The target was a helix-turn-helix transcriptional regulator from unclassified Cenarchaeum.

Target sequence: MSRSISLLQLLKYDTTQKILVALADAESRALLLATIKDEKSAAELSEELHIPLSSVYKKLSTLVDLALMEVTRIDVEPRGRKKFKLYKSRIAKAEIRIEGSKPETILELAPN

Starting minibinder: MKKMTREEKKEVMKEIIRYYLDQGSDIEDAAYEVLAIIDEIAEDDEDFNMLAKILDEAVEEVMNE

All structures and binding effects here were computed rather than measured, and may be mistaken.

## Variant 1: E65R

The binder's last residue, E65, made backbone hydrogen bonds to target R79 and K82. The takeaway for E65R was that predicted binding deteriorated, so the starting design remained the incumbent, the best design so far. The variant could not be placed reliably on the target. Arginine may have been repelled by those two positive residues.

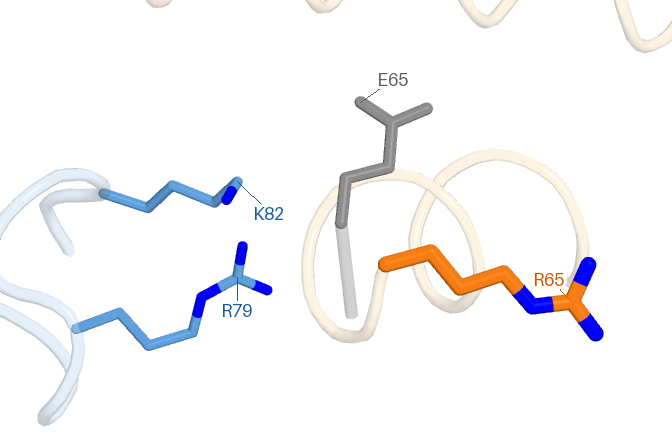
E65R is overlaid on the earlier design's pose beside target R79 and K82, with the old side chain gray, the new one orange and target residues blue. These views use one predicted model apiece and draw its polar contacts as dashes; some don't hold up in repeat predictions, and the text doesn't count them.

## Variant 2: Y32L

Y32, in binder helix 2, rested against target S61. The modelled interaction of the Y32L variant gained a great deal of strength, making it the incumbent. Leucine kept that contact and also reached target Y57. A smaller, branched hydrophobic side chain probably fitted this target helix better than a rigid ring.

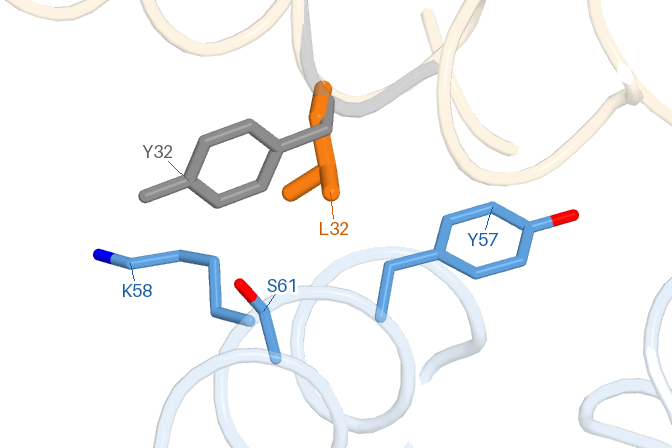
Y32L is shown with target Y57, K58 and S61.

## Variant 3: M13F/F48Y

M13, in binder helix 1, had no consistent target contact, while F48 in helix 3 grazed target K58. In silico, the M13F/F48Y variant's affinity improved over the incumbent, and both substitutions were carried forward. F13 still made no lasting contact, but Y48 hydrogen-bonded to K58. That lysine also regained a salt bridge with binder D39 and lost its packing with binder L35. The added hydroxyl offered a plausible explanation, although neither substitution was tested alone.

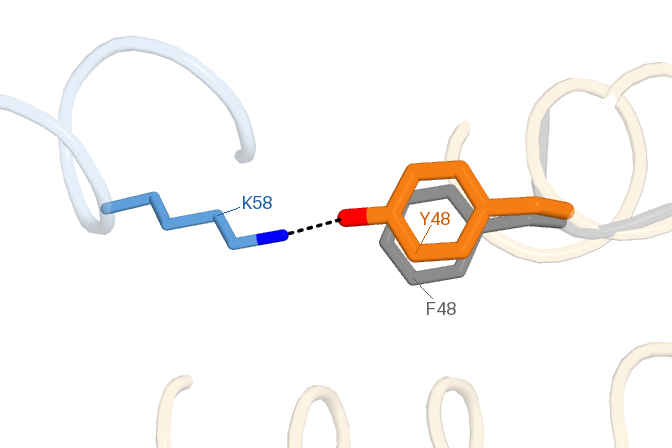
F48Y is shown with target K58.

## Variant 4: L21K

L21, in binder helix 1, lay against target K82. For L21K, predicted binding deteriorated sharply, and leucine stayed. No dependable bound arrangement emerged. Leucine probably cushioned the hydrocarbon stem of K82, a role poorly suited to another charged lysine.

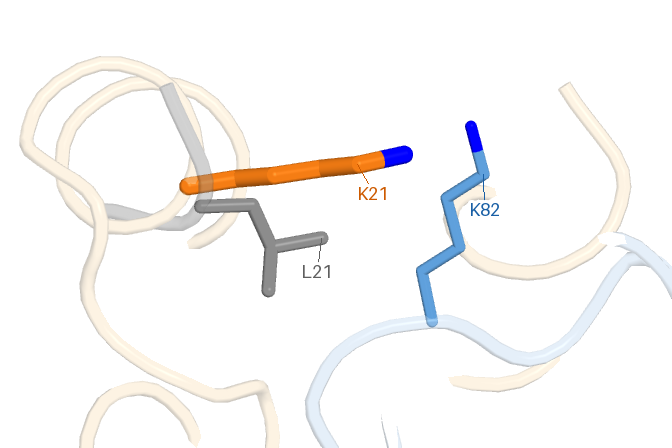
L21K is shown with target K82.

## Variant 5: M63R

M63, in binder helix 3, packed against target E77 and K82. The computed interaction of the M63R variant lost much strength against the incumbent. Arginine only skimmed target A43, E77, R79 and K82, suggesting that its charged end could not reproduce methionine's snug nonpolar fit.

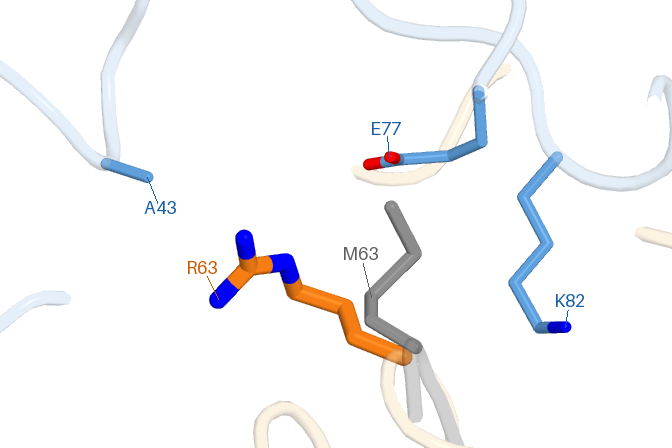
M63R is shown with target A43, E77 and K82.

## Variant 6: L21D

L21D put an acid in place of the leucine touching target K82. In silico, affinity declined steeply relative to the incumbent. Aspartate still touched K82 and formed a salt bridge with it. Binder D26 reached target I74, while binder E65 lost its backbone hydrogen bond to K82. With both charges faring poorly, position 21 seemed to need hydrophobic bulk more than an ion pair.

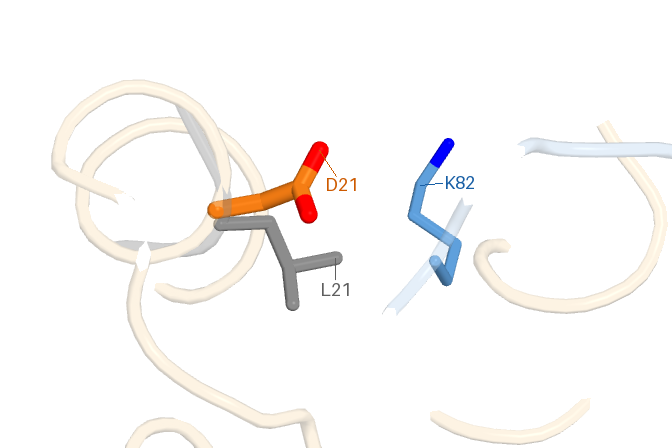
L21D is shown with target K82.

## Variant 7: D26W/N64Q

D26, in the loop before binder helix 2, touched target K83 and formed a salt bridge with target K85. N64, in helix 3, made a backbone hydrogen bond to target R79. The takeaway for D26W/N64Q was a large drop in predicted binding.

Tryptophan touched both lysines without the salt bridge, and Q64 had no persistent contact. Binder L32, L35 and D56 gained contacts, while L21, D39 and M63 lost some. The bulky ring may have shifted the binder, but the two substitutions could not be separated.

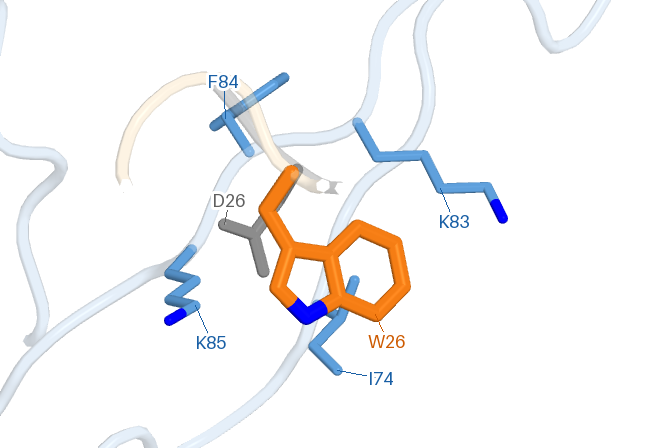
D26W is shown with target I74, K83, F84 and K85.

## Variant 8: M63E

M63E replaced the methionine lying against target E77 and K82. The modelled interaction was far weaker than the incumbent's. Glutamate sat close to the like-charged E77, which probably repelled it. Since arginine had also fared badly, lost nonpolar packing was the likely common cause.

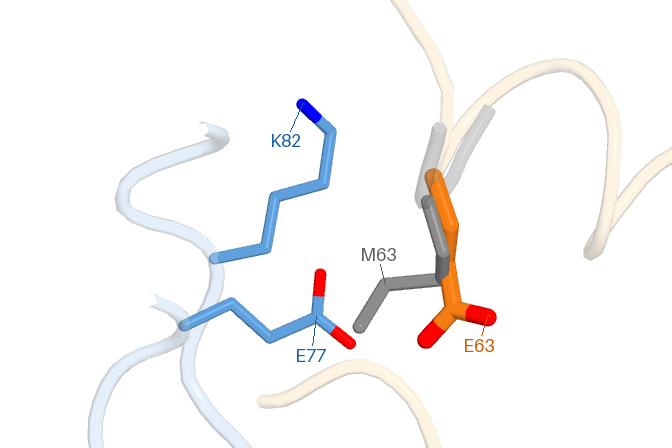
M63E is shown with target E77 and K82.

## Variant 9: I27L

I27, in binder helix 2, packed against target F84 and shared a backbone-to-backbone hydrogen bond with target K83. In silico, the I27L variant's affinity fell far below the incumbent's. Leucine kept the hydrogen bond but leaned on target K82 instead of F84, and binder D39, D56 and M63 lost contacts. Isoleucine branches closer to the backbone, and that shape apparently mattered for meeting the aromatic ring.

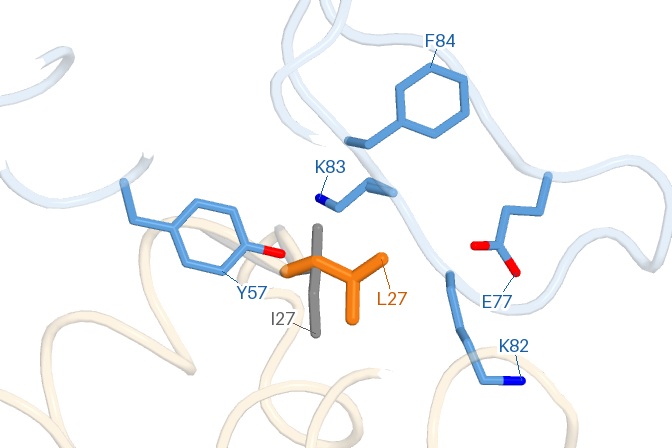
I27L is shown with target Y57, E77, K82, K83 and F84.

## Variant 10: A52N/V62D

In binder helix 3, A52 brushed target S54 and V62 brushed target K82. With A52N/V62D, predicted binding deteriorated greatly. N52 remained marginal, while D62 made a salt bridge and a backbone hydrogen bond with K82. However, binder L35, D56 and M63 lost packing against target S54, L53 and E77, respectively. Those losses may have outweighed the new polar contacts.

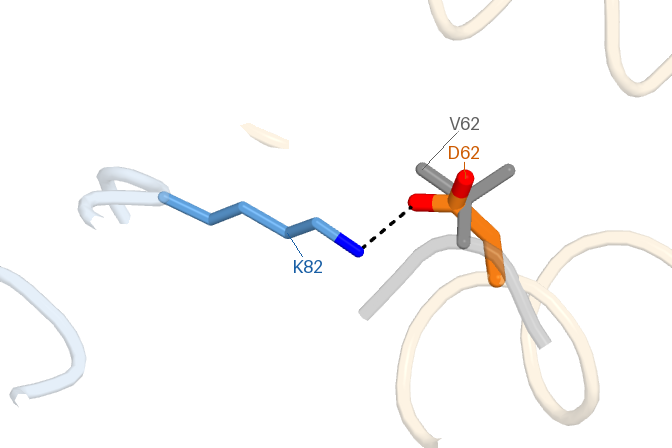
V62D is shown with target K82.

## Variant 11: L21Y/I27M

Binder L21 touched target K82, and binder I27 engaged target K83 and F84. The computed interaction of the L21Y/I27M variant lost much of the incumbent's strength. Both new side chains lay against K82, which lost contact with binder M63. M27 retained the backbone bond to K83 but, like leucine, left F84. Either that loss or crowding around K82 could have contributed.

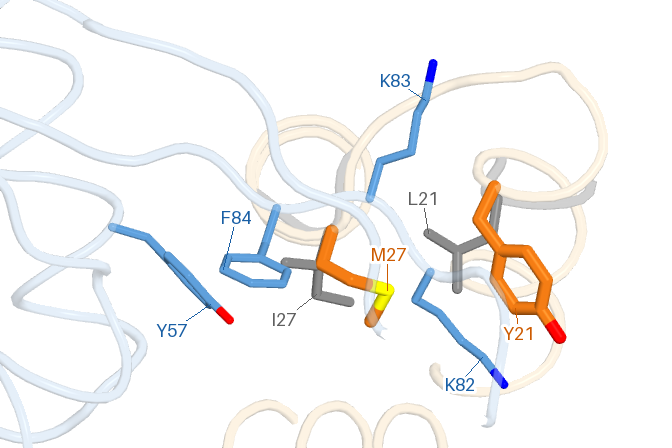
L21Y/I27M is shown with target Y57, K82, K83 and F84.

## Variant 12: L32Y

L32Y restored tyrosine where leucine touched target Y57 and S61. In silico, affinity declined sharply relative to the incumbent. Tyrosine held only S61, and binder L35 no longer packed against target S54. This reversal supported the idea that leucine's value lay in its fit against Y57.

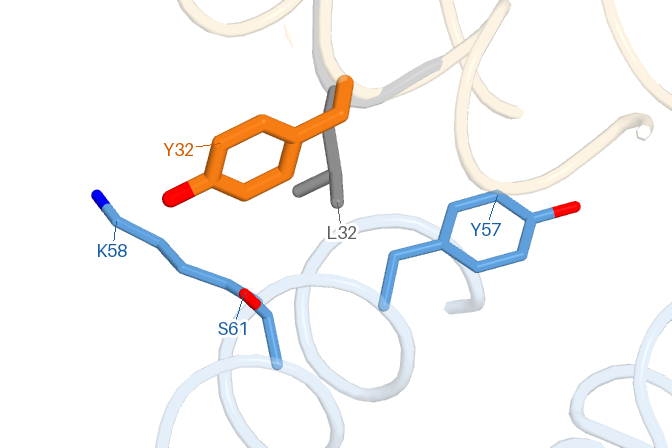
L32Y is shown with target Y57, K58 and S61.

## Variant 13: E28D

E28, in binder helix 2, nestled among target Y57, F84, K85 and Y87 and hydrogen-bonded to the K85 backbone. The takeaway for E28D was that predicted binding improved, and it became the incumbent. Aspartate kept that bond and added one to Y87, although it left F84 and binder D26 lost its salt bridge to K85. The shorter side chain probably positioned its carboxylate better between the backbone and the tyrosine hydroxyl.

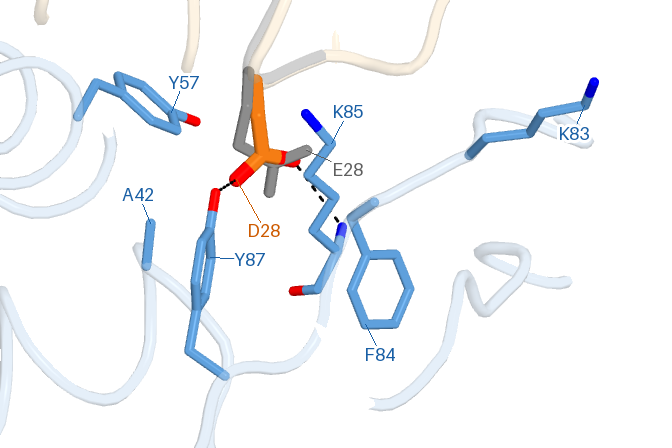
E28D is shown with target A42, Y57, K83, F84, K85 and Y87.

## Variant 14: D26E

Binder D26 now lay against target K83, F84 and K85. The modelled interaction of the D26E variant roughly kept the strength of the incumbent, which stayed in place. Glutamate additionally reached target I74, while binder V62 lost a backbone hydrogen bond to target K82. This loop appeared to accommodate either acid.

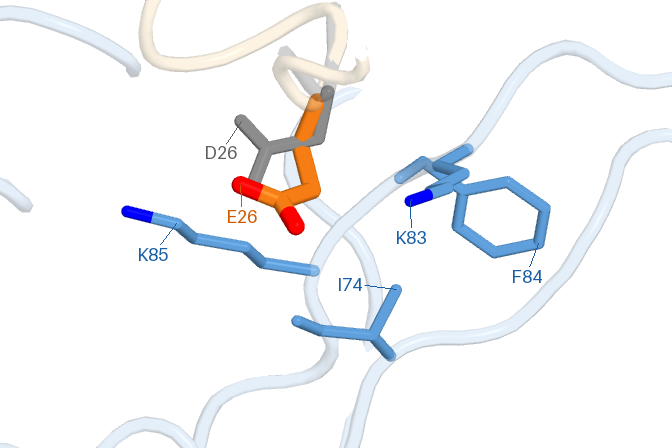
D26E is shown with target I74, K83, F84 and K85.

## Variant 15: D29M/E60M

D29, in binder helix 2, formed a salt bridge with target K85, and E60 in helix 3 grazed target L53. In silico, the D29M/E60M variant's affinity was on par with the incumbent's, and neither substitution was kept. M29 had no stable contact, and M60 stayed peripheral. Binder D26 recovered its salt bridge to K85, perhaps compensating for the missing acid.

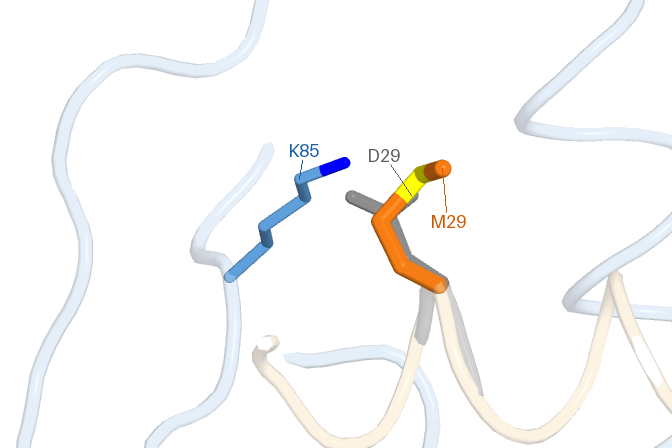
D29M is shown with target K85.

## Variant 16: A52N

A52N, now alone, replaced the alanine that lightly touched target S54. Predicted binding held steady, and the incumbent was retained. Asparagine packed against S54 while binder L35 lost that contact, possibly an even trade. This pointed to V62D as the liability in variant 10, although the incumbent had since changed.

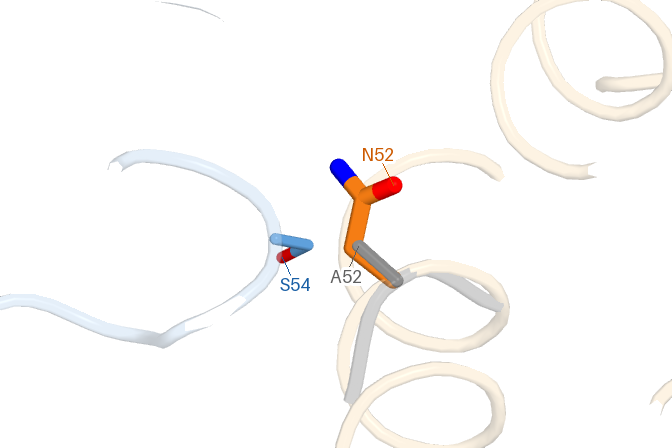
A52N is shown with target S54.

## Variant 17: N64R

N64, at the end of binder helix 3, now made only glancing contact with target R79. The computed interaction of the N64R variant was about as strong as the incumbent's, so asparagine stayed. Arginine was equally detached from R79, suggesting that this side chain contributed little.

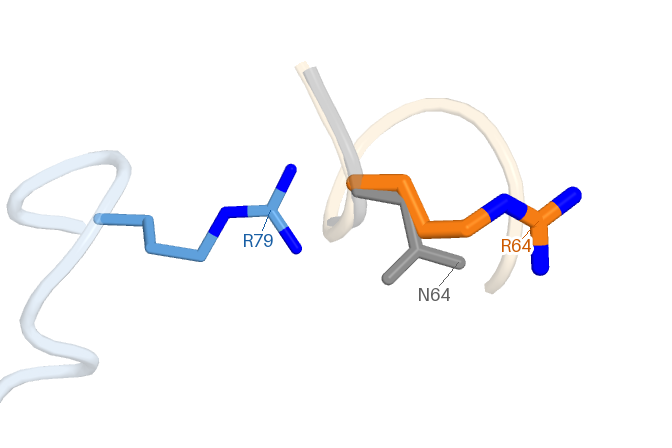
N64R is shown with target R79.

## Variant 18: K3G/D28P

K3, in the binder's opening loop, had no regular target contact. Binder D28 touched target Y57 and hydrogen-bonded to target Y87 and the K85 backbone. In silico, the K3G/D28P variant's affinity dropped far below the incumbent's.

G3 likewise had no regular contact. Proline touched Y57 and K85 but made neither hydrogen bond. Binder I27 shifted from target F84 to K82 and binder M63 left K82, though binder D26 regained its salt bridge. Losing the carboxylate at position 28 was the likeliest cause, but D28P was not tested alone.

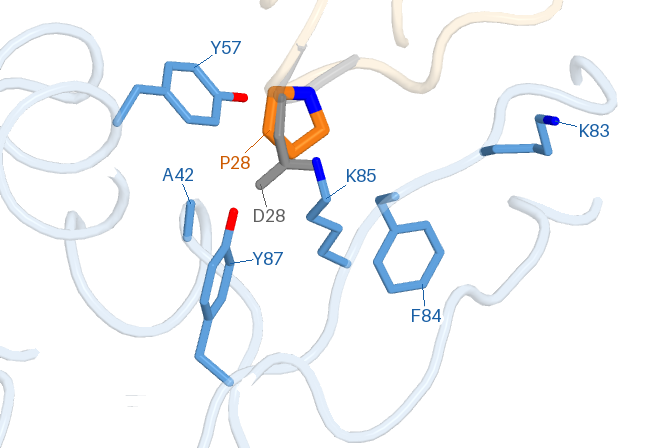
D28P is shown with target A42, Y57, K83, F84, K85 and Y87.

## The final design and what the predictions favored

Variant 13, carrying M13F/E28D/Y32L/F48Y, ranked best overall. It was predicted to bind far better than the starting design, with a confidently modelled interface.

Final sequence: MKKMTREEKKEVFKEIIRYYLDQGSDIDDAALEVLAIIDEIAEDDEDYNMLAKILDEAVEEVMNE

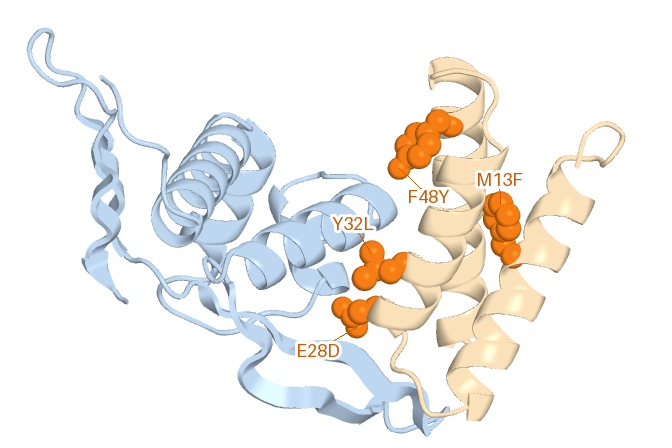
The final complex is shown with the target pale blue, the binder pale orange and the side chains of M13F/E28D/Y32L/F48Y as orange spheres.

Along the target's strands, the predictions favored isoleucine at binder position 27, bonded through its backbone to target K83 and fitted against F84. They also favored a short acid at 28 to hydrogen-bond with target K85 and Y87. Despite its charge, target K82 was best flanked by the binder's nonpolar L21 and M63.

On the target's helical surface, leucine was preferred over tyrosine at binder position 32, against target Y57 and S61. Binder Y48, introduced together with F13, offered target K58 a hydroxyl. Binder A31, L35 and V59 supplied further packing, and D39 and D56 polar contacts, but none of these five was varied.

Binder positions 26, 29, 52, 60 and 64 each tolerated a substitution without predicted gain. The predictions argued against either charge at 21 or 63, leucine at 27 and arginine at 65. From paired substitutions only, they also cautioned against tyrosine at 21, tryptophan at 26, methionine at 27, proline at 28 and aspartate at 62. Both variants that added a salt bridge to target K82 ranked far worse, suggesting that nonpolar fit mattered more there than opposite charge.